Target, a FidL-like membrane protein from Enterobacteriaceae (possibly one domain of it): MFYNNTQANLTLDFMYSLKKRTGVVSISGTYYVDNKMSGVIRRDVSYVWSENKDSTHFISTDINKVTRDETLSDAVIETVLPDFYVYPGKSISYTILTQGHRGFMFTIGKRPIFFCTH

Starting minibinder, 71 residues: PSFFLFSIEIELISEETDEDGEIEYIRFRVRISFRLRDDSSSARRSIKELIAAAAFALALLALYQRRDRRQ

The site includes a target strand running from about T6 to S17 and a neighboring surface rich in aromatic and aliphatic residues. The binder's second strand, E24 to L36, pairs with that strand through backbone hydrogen bonds, while its helix lies against target T79 to P82 and Y94. All structures and binding changes here are computed, and none has been checked by experiment.

Each candidate is compared with the parent sequence, meaning the best design so far. Replacements are always in the binder.

## Candidate 1: F34K and D39K

What happens with F34K in the pairing strand and D39K in the loop after it?

Result: A large predicted loss. F34 packs against target A8 and V80, whereas lysine keeps only the backbone bond to A8. Position 39 moves from grazing target T6 to grazing F2 and N4. The pose shifts, and binder R44 and K48 lose hydrogen bonds. A charge in place of a ring at a nonpolar spot is a likely cause, though the replacements are not tested separately.

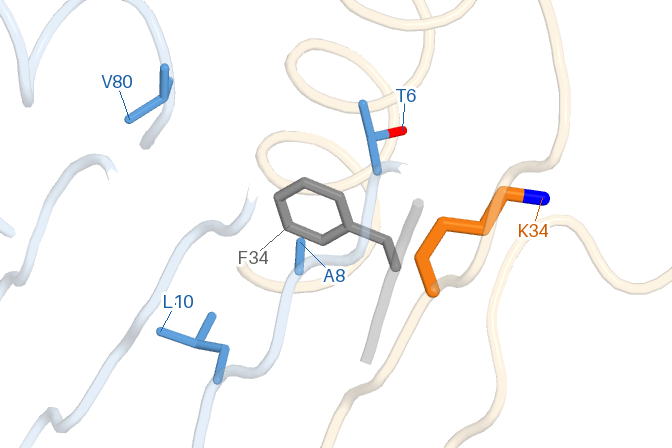
F34K beside target T6, A8, L10 and V80, with the old side chain gray, the new one orange and target residues blue. The close-ups each come from a single predicted structure, whose polar contacts are dashed; the discussion ignores those that don't recur across predictions.

## Candidate 2: R27M and A57Y

How does the binder fare with R27M in the strand and A57Y in the helix?

Result: Predicted affinity is about the same, so the parent stays. Methionine lies against target M15 as arginine does, suggesting that a long side chain serves here without a charge. Y57 reaches target F114, where alanine has no steady contact, but the pair brings no net benefit.

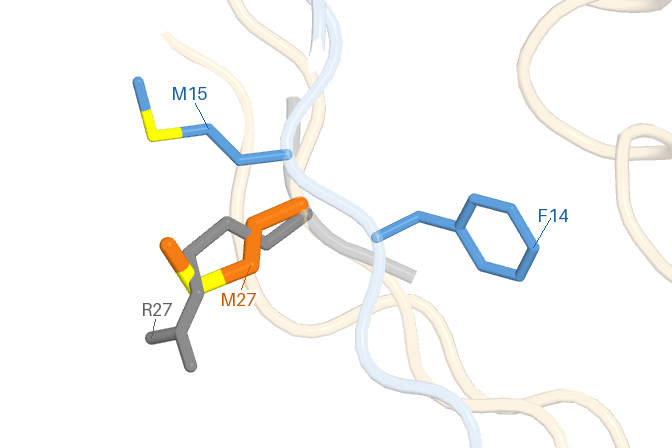
R27M with target F14 and M15.

## Candidate 3: L63I

Does L63I, in the helix, change anything?

Result: The calculation is indifferent, and L63 remains. Isoleucine meets target Y16 and L18, where leucine has no steady partner, and binder F56 and A57 pick up Y16 and F114. These added contacts do not translate into a predicted gain.

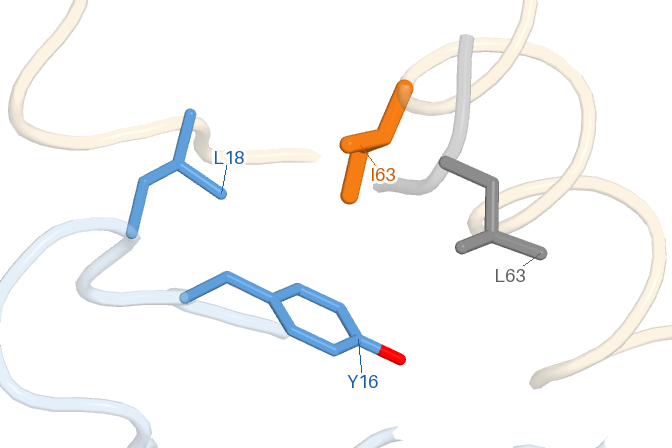
L63I with target Y16 and L18, the old binder laid onto the new pose.

## Candidate 4: S33Y and F56R

What follows from S33Y in the strand and F56R in the helix?

Result: The candidate ties with the parent in silico and is not kept. Position 33 trades a hydrogen bond to target N9 for one to Q7. R56 rests on target Y94 as phenylalanine does, plausibly because arginine's flat end can also lie against a ring.

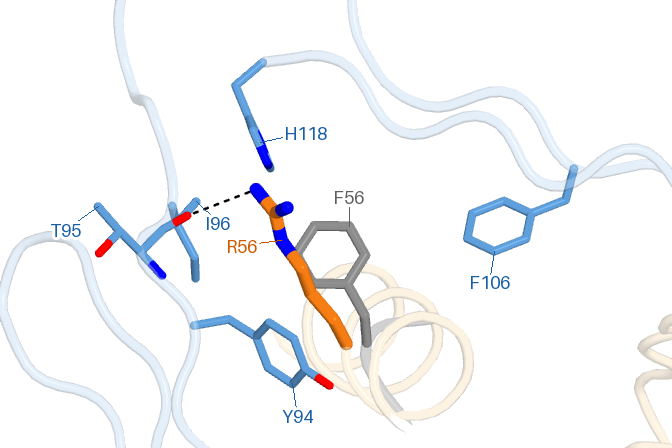
F56R with target Y94, T95, I96, F106 and H118.

## Candidate 5: D38N and A59E

How do D38N in the loop and A59E in the helix compare with the parent?

Result: A predicted gain, and both are carried forward. Neither old residue has a steady contact. N38 brushes target Y3 and N4, and the longer E59 reaches Y16. Binder I26, I32 and R44 also gain packing on target Y16, L10 and V80, respectively. The interface appears to fit more closely, but neither replacement can be credited alone.

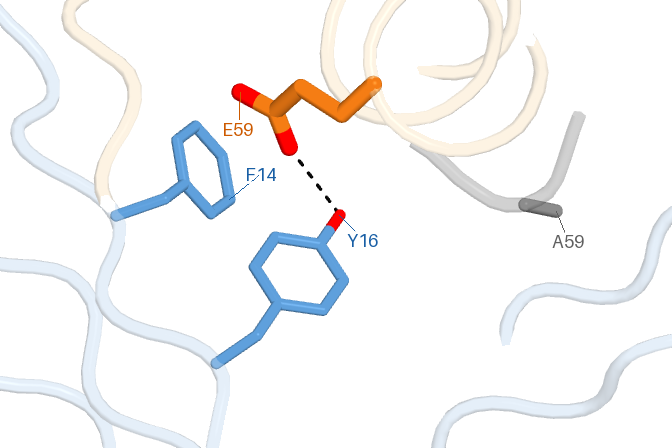
A59E with target F14 and Y16, the old binder laid onto the new pose.

## Candidate 6: E24F and A52P

What is the effect of E24F at the start of the strand with A52P in the helix?

Result: The pair is disfavored by the calculation. F24 keeps the backbone bond to target L18 and adds packing on K19. P52 still bonds to target Y94 through its backbone but rests on P82 instead of I92. Binder I32, D39 and R44 lose contacts, although others appear elsewhere. Proline lacks the amide hydrogen that a helix uses and may distort it, but F24 could also contribute.

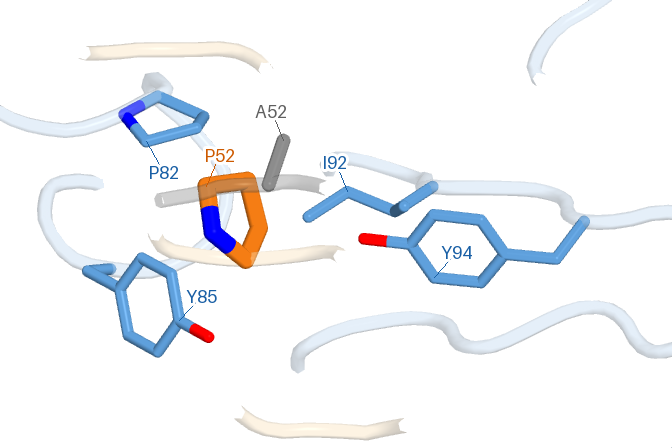
A52P with target P82, Y85, I92 and Y94.

## Candidate 7: L36Q and R44L

What do L36Q at the end of the strand and R44L in the helix do?

Result: Predicted affinity decreases. Q36 exchanges packing on target T6 for a hydrogen bond to it. R44 hydrogen-bonds to target Y31 and T79 and packs on T79 and V80, whereas the shorter, nonpolar leucine only grazes T79. Either change could account for the loss.

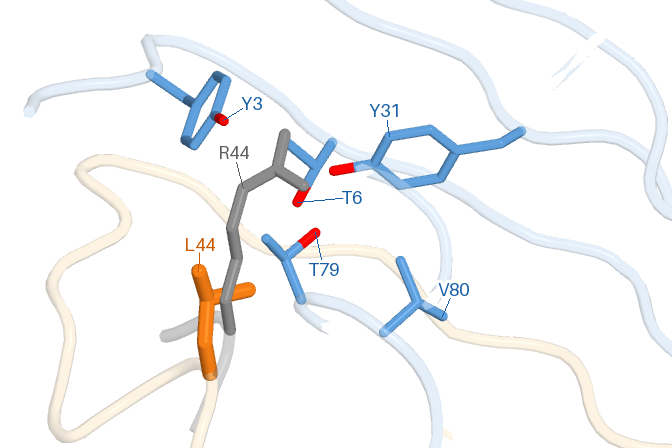
R44L with target Y3, T6, Y31, T79 and V80.

## Candidate 8: I47T

What comes of I47T, in the helix?

Result: It underperforms in silico. Isoleucine makes only light contact with target V80, and threonine has no steady contact. Binder I32, R44 and I51 also lose packing on target L10, V80 and P82, respectively. I47 may therefore support its neighbors in a way that a smaller, more polar residue cannot.

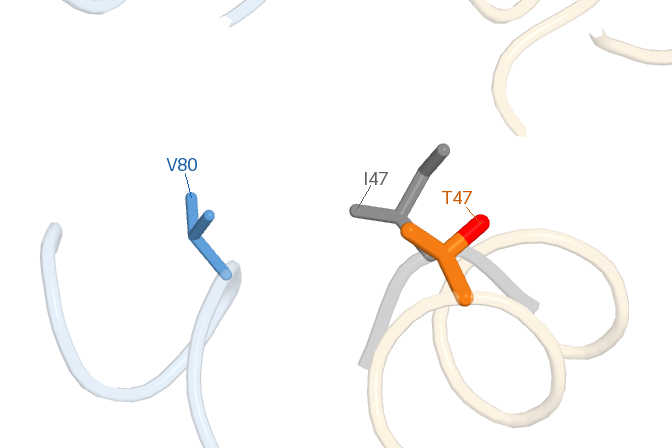
I47T with target V80.

## Candidate 9: E24V

How does the strand respond to E24V?

Result: Predicted affinity increases, and V24 joins the parent sequence. Both residues make the same backbone bond to target L18. Elsewhere, binder L63 gains target F58 while binder I23 loses L18, so the contacts offer no clear explanation. Valine's preference for strands may steady the pairing; the earlier F24 came with a proline and cannot test that idea.

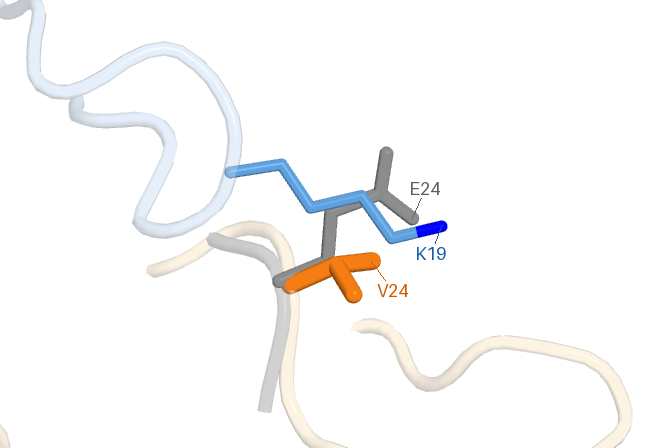
E24V with target K19.

## Candidate 10: L36Q

What does L36Q do by itself?

Result: It scores far below the parent in the calculation. Glutamine again keeps the backbone bond to target T6 and replaces packing with a hydrogen bond. Meanwhile, binder D39 loses its bond to T6, and binder R44 its bonds to target Y31 and T79. Leucine seems to hold this end of the interface in place. It may also explain the loss in candidate 7, leaving the effect of R44L unknown.

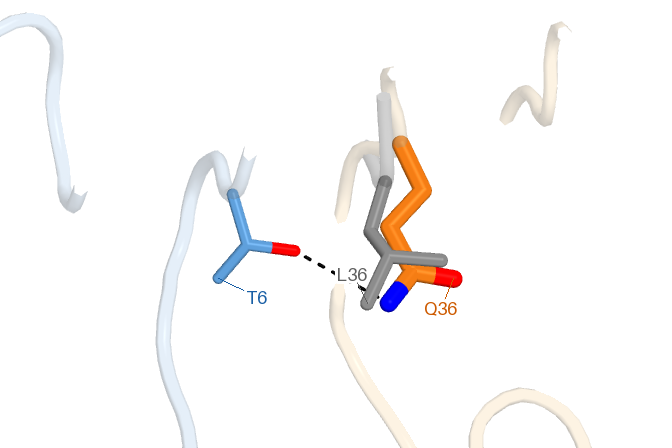
L36Q with target T6.

## Candidate 11: I26V and F28N

What is the outcome of I26V and F28N, both in the strand?

Result: The pair is favored by the calculation and carried forward. V26 preserves isoleucine's backbone bond and packing with target Y16. N28 keeps the backbone bond to target F14 but gives up packing on it, and forms a hydrogen bond to Y16. Binder I23 regains target L18, while binder R35 loses packing on Q7. A small polar partner may suit Y16, though the smaller V26 could share the credit.

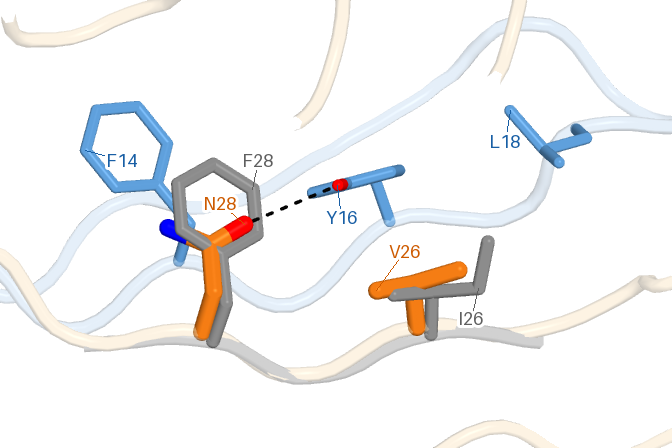
I26V and F28N with target F14, Y16 and L18.

## Candidate 12: A53L and R67I

Where do A53L and R67I, both in the helix, leave the design?

Result: At a predicted loss. A53 sits against target I113, while leucine only skims Y94. I67 loses arginine's faint contacts with target E51, K53 and I96. Binder A57 and L60 both leave target F114, suggesting that extra bulk at 53 pushes the helix away, although R67I may contribute.

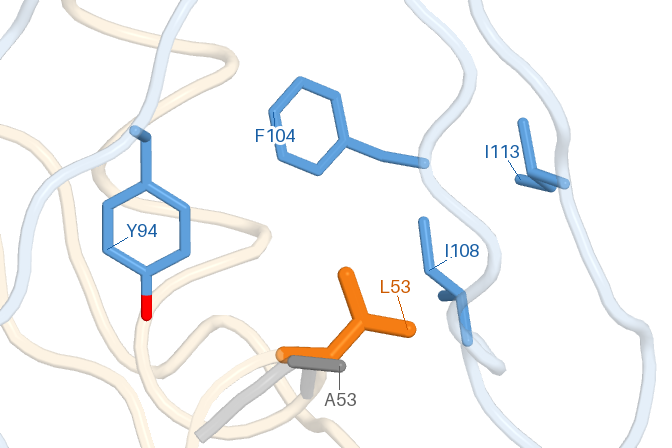
A53L with target Y94, F104, I108 and I113.

## Candidate 13: R27F and R44Y

How does R27F in the strand combine with R44Y in the helix?

Result: Predicted affinity decreases sharply. F27 keeps target M15 and adds packing on D13. Y44 still lies on target T79 and V80, but hydrogen-bonds to T6 instead of Y31 and T79. Binder I51 and L60 lose target P82 and F114, and a new salt bridge from binder R67 to target E51 does not compensate. The loss of R44's bonds is a plausible cause, but it is not isolated.

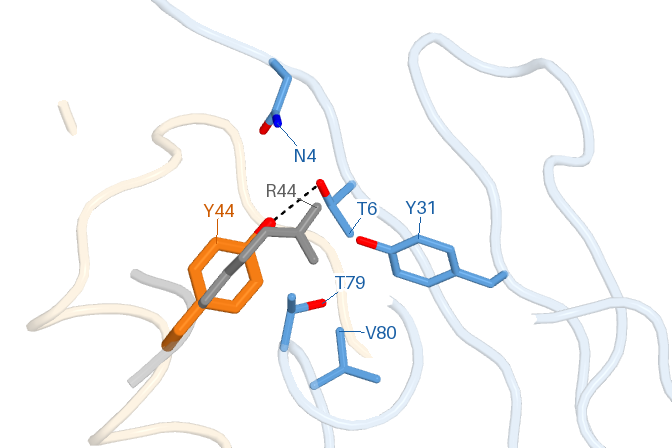
R44Y with target N4, T6, Y31, T79 and V80.

## Candidate 14: Y64K

Does Y64K, late in the helix, make a difference?

Result: There is no clear predicted change, and Y64 stays. Tyrosine packs on target F104; lysine touches both F104 and I96, presumably through its hydrocarbon stem. Binder L60 loses target F114. A ring appears dispensable here.

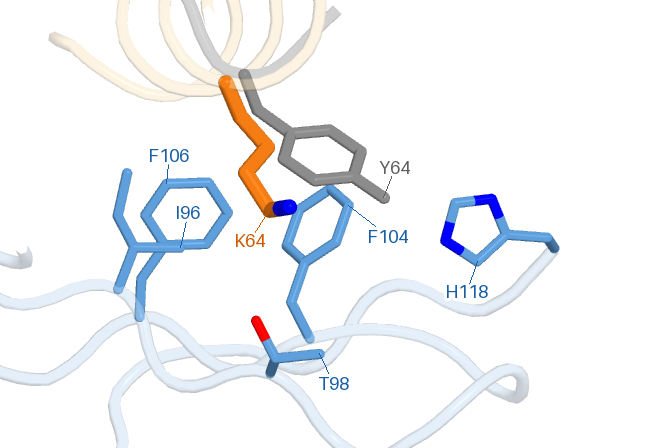
Y64K with target I96, T98, F104, F106 and H118.

## Candidate 15: I23V

What about I23V, in the loop before the strand?

Result: It comes out level with the parent in silico and is not adopted. Both side chains rest on target L18, so isoleucine's extra carbon seems to add little.

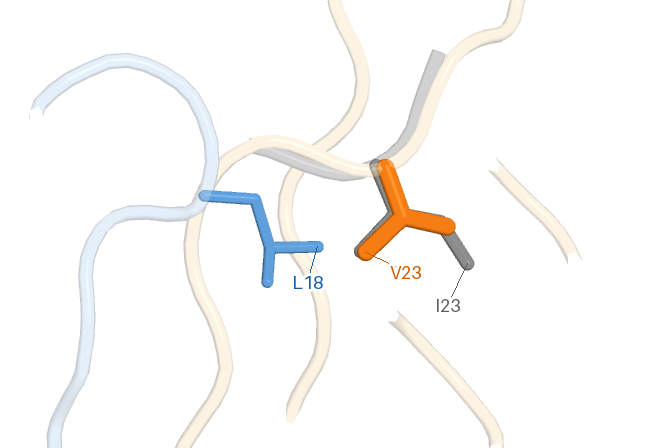
I23V with target L18.

## Candidate 16: Y64V

How does the helix take Y64V?

Result: Predicted affinity holds steady, leaving the parent unchanged. Valine retains target F104 and adds I96 and F106, while binder R31 loses its hydrogen bond to target T11. Together with Y64K, this suggests that the position accepts quite different side chains.

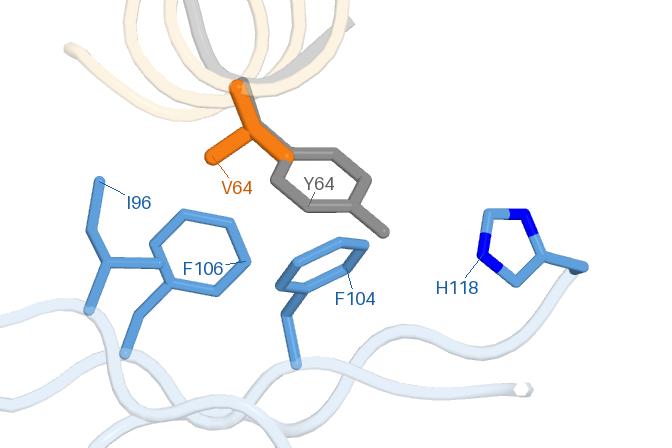
Y64V with target I96, F104, F106 and H118.

## Candidate 17: A57S

What is the effect of A57S, in the helix?

Result: It is strongly disfavored by the calculation. A57 packs on target F114, but the serine variant yields no reliable pose, so its contacts are unknown. Size alone is an unlikely cause, since tyrosine was tolerated alongside R27M in an earlier parent. Tyrosine offers F114 a ring, whereas serine may put a hydroxyl against it and also weaken the helix.

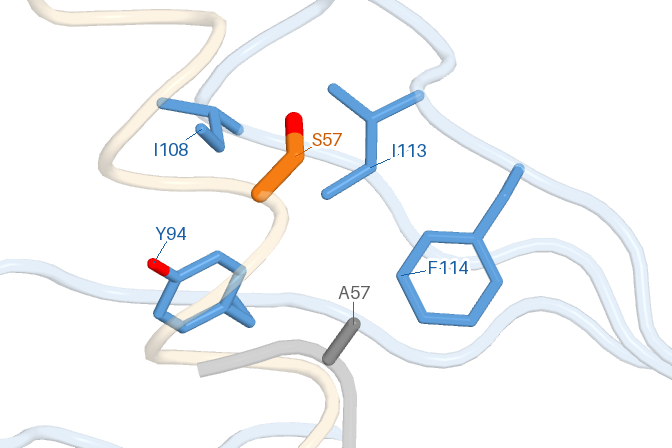
A57S with target Y94, I108, I113 and F114, the variant laid onto the earlier design's pose.

## What the predictions favor

The best design is candidate 11, carrying E24V, I26V, F28N, D38N and A59E. It scores far above the start in silico, with a confidently predicted interface.

Final sequence: PSFFLFSIEIELISEETDEDGEIVYVRNRVRISFRLRNDSSSARRSIKELIAAAAFALELLALYQRRDRRQ

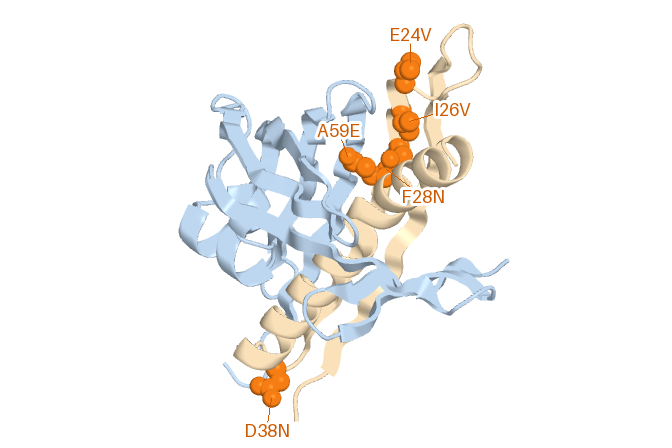
The whole final complex, target pale blue and binder pale orange, with side chains that differ from the start as orange spheres.

The predictions favor a binder strand paired along target T6 to L18, with valine at binder 24. Nonpolar packing suits binder L36 against target T6 and, less certainly, F34 against A8 and V80. Around target Y16, they favor V26 with a polar N28, and E59, which in the final model also hydrogen-bonds to target Y47. E59 and N38 are supported only as a pair, as are V26 and N28.

In the helix, the models favor a nonpolar I47 near target V80, alanine at 53 against I113 and a side chain at 57 that can pack on F114. R44 appears worth keeping for its bonds to target Y31 and T79, and F56 and L60 fill the aromatic surface around target F58 and Y94. Binder positions 23, 63 and 64 tolerate the replacements tried.

The clearest things to avoid, by prediction, are glutamine at 36, threonine at 47 and serine at 57, each a polar residue in place of a nonpolar one. Lysine at 34, proline at 52, leucine at 53 and replacements of R44 are also suspect, though each is seen only in combination.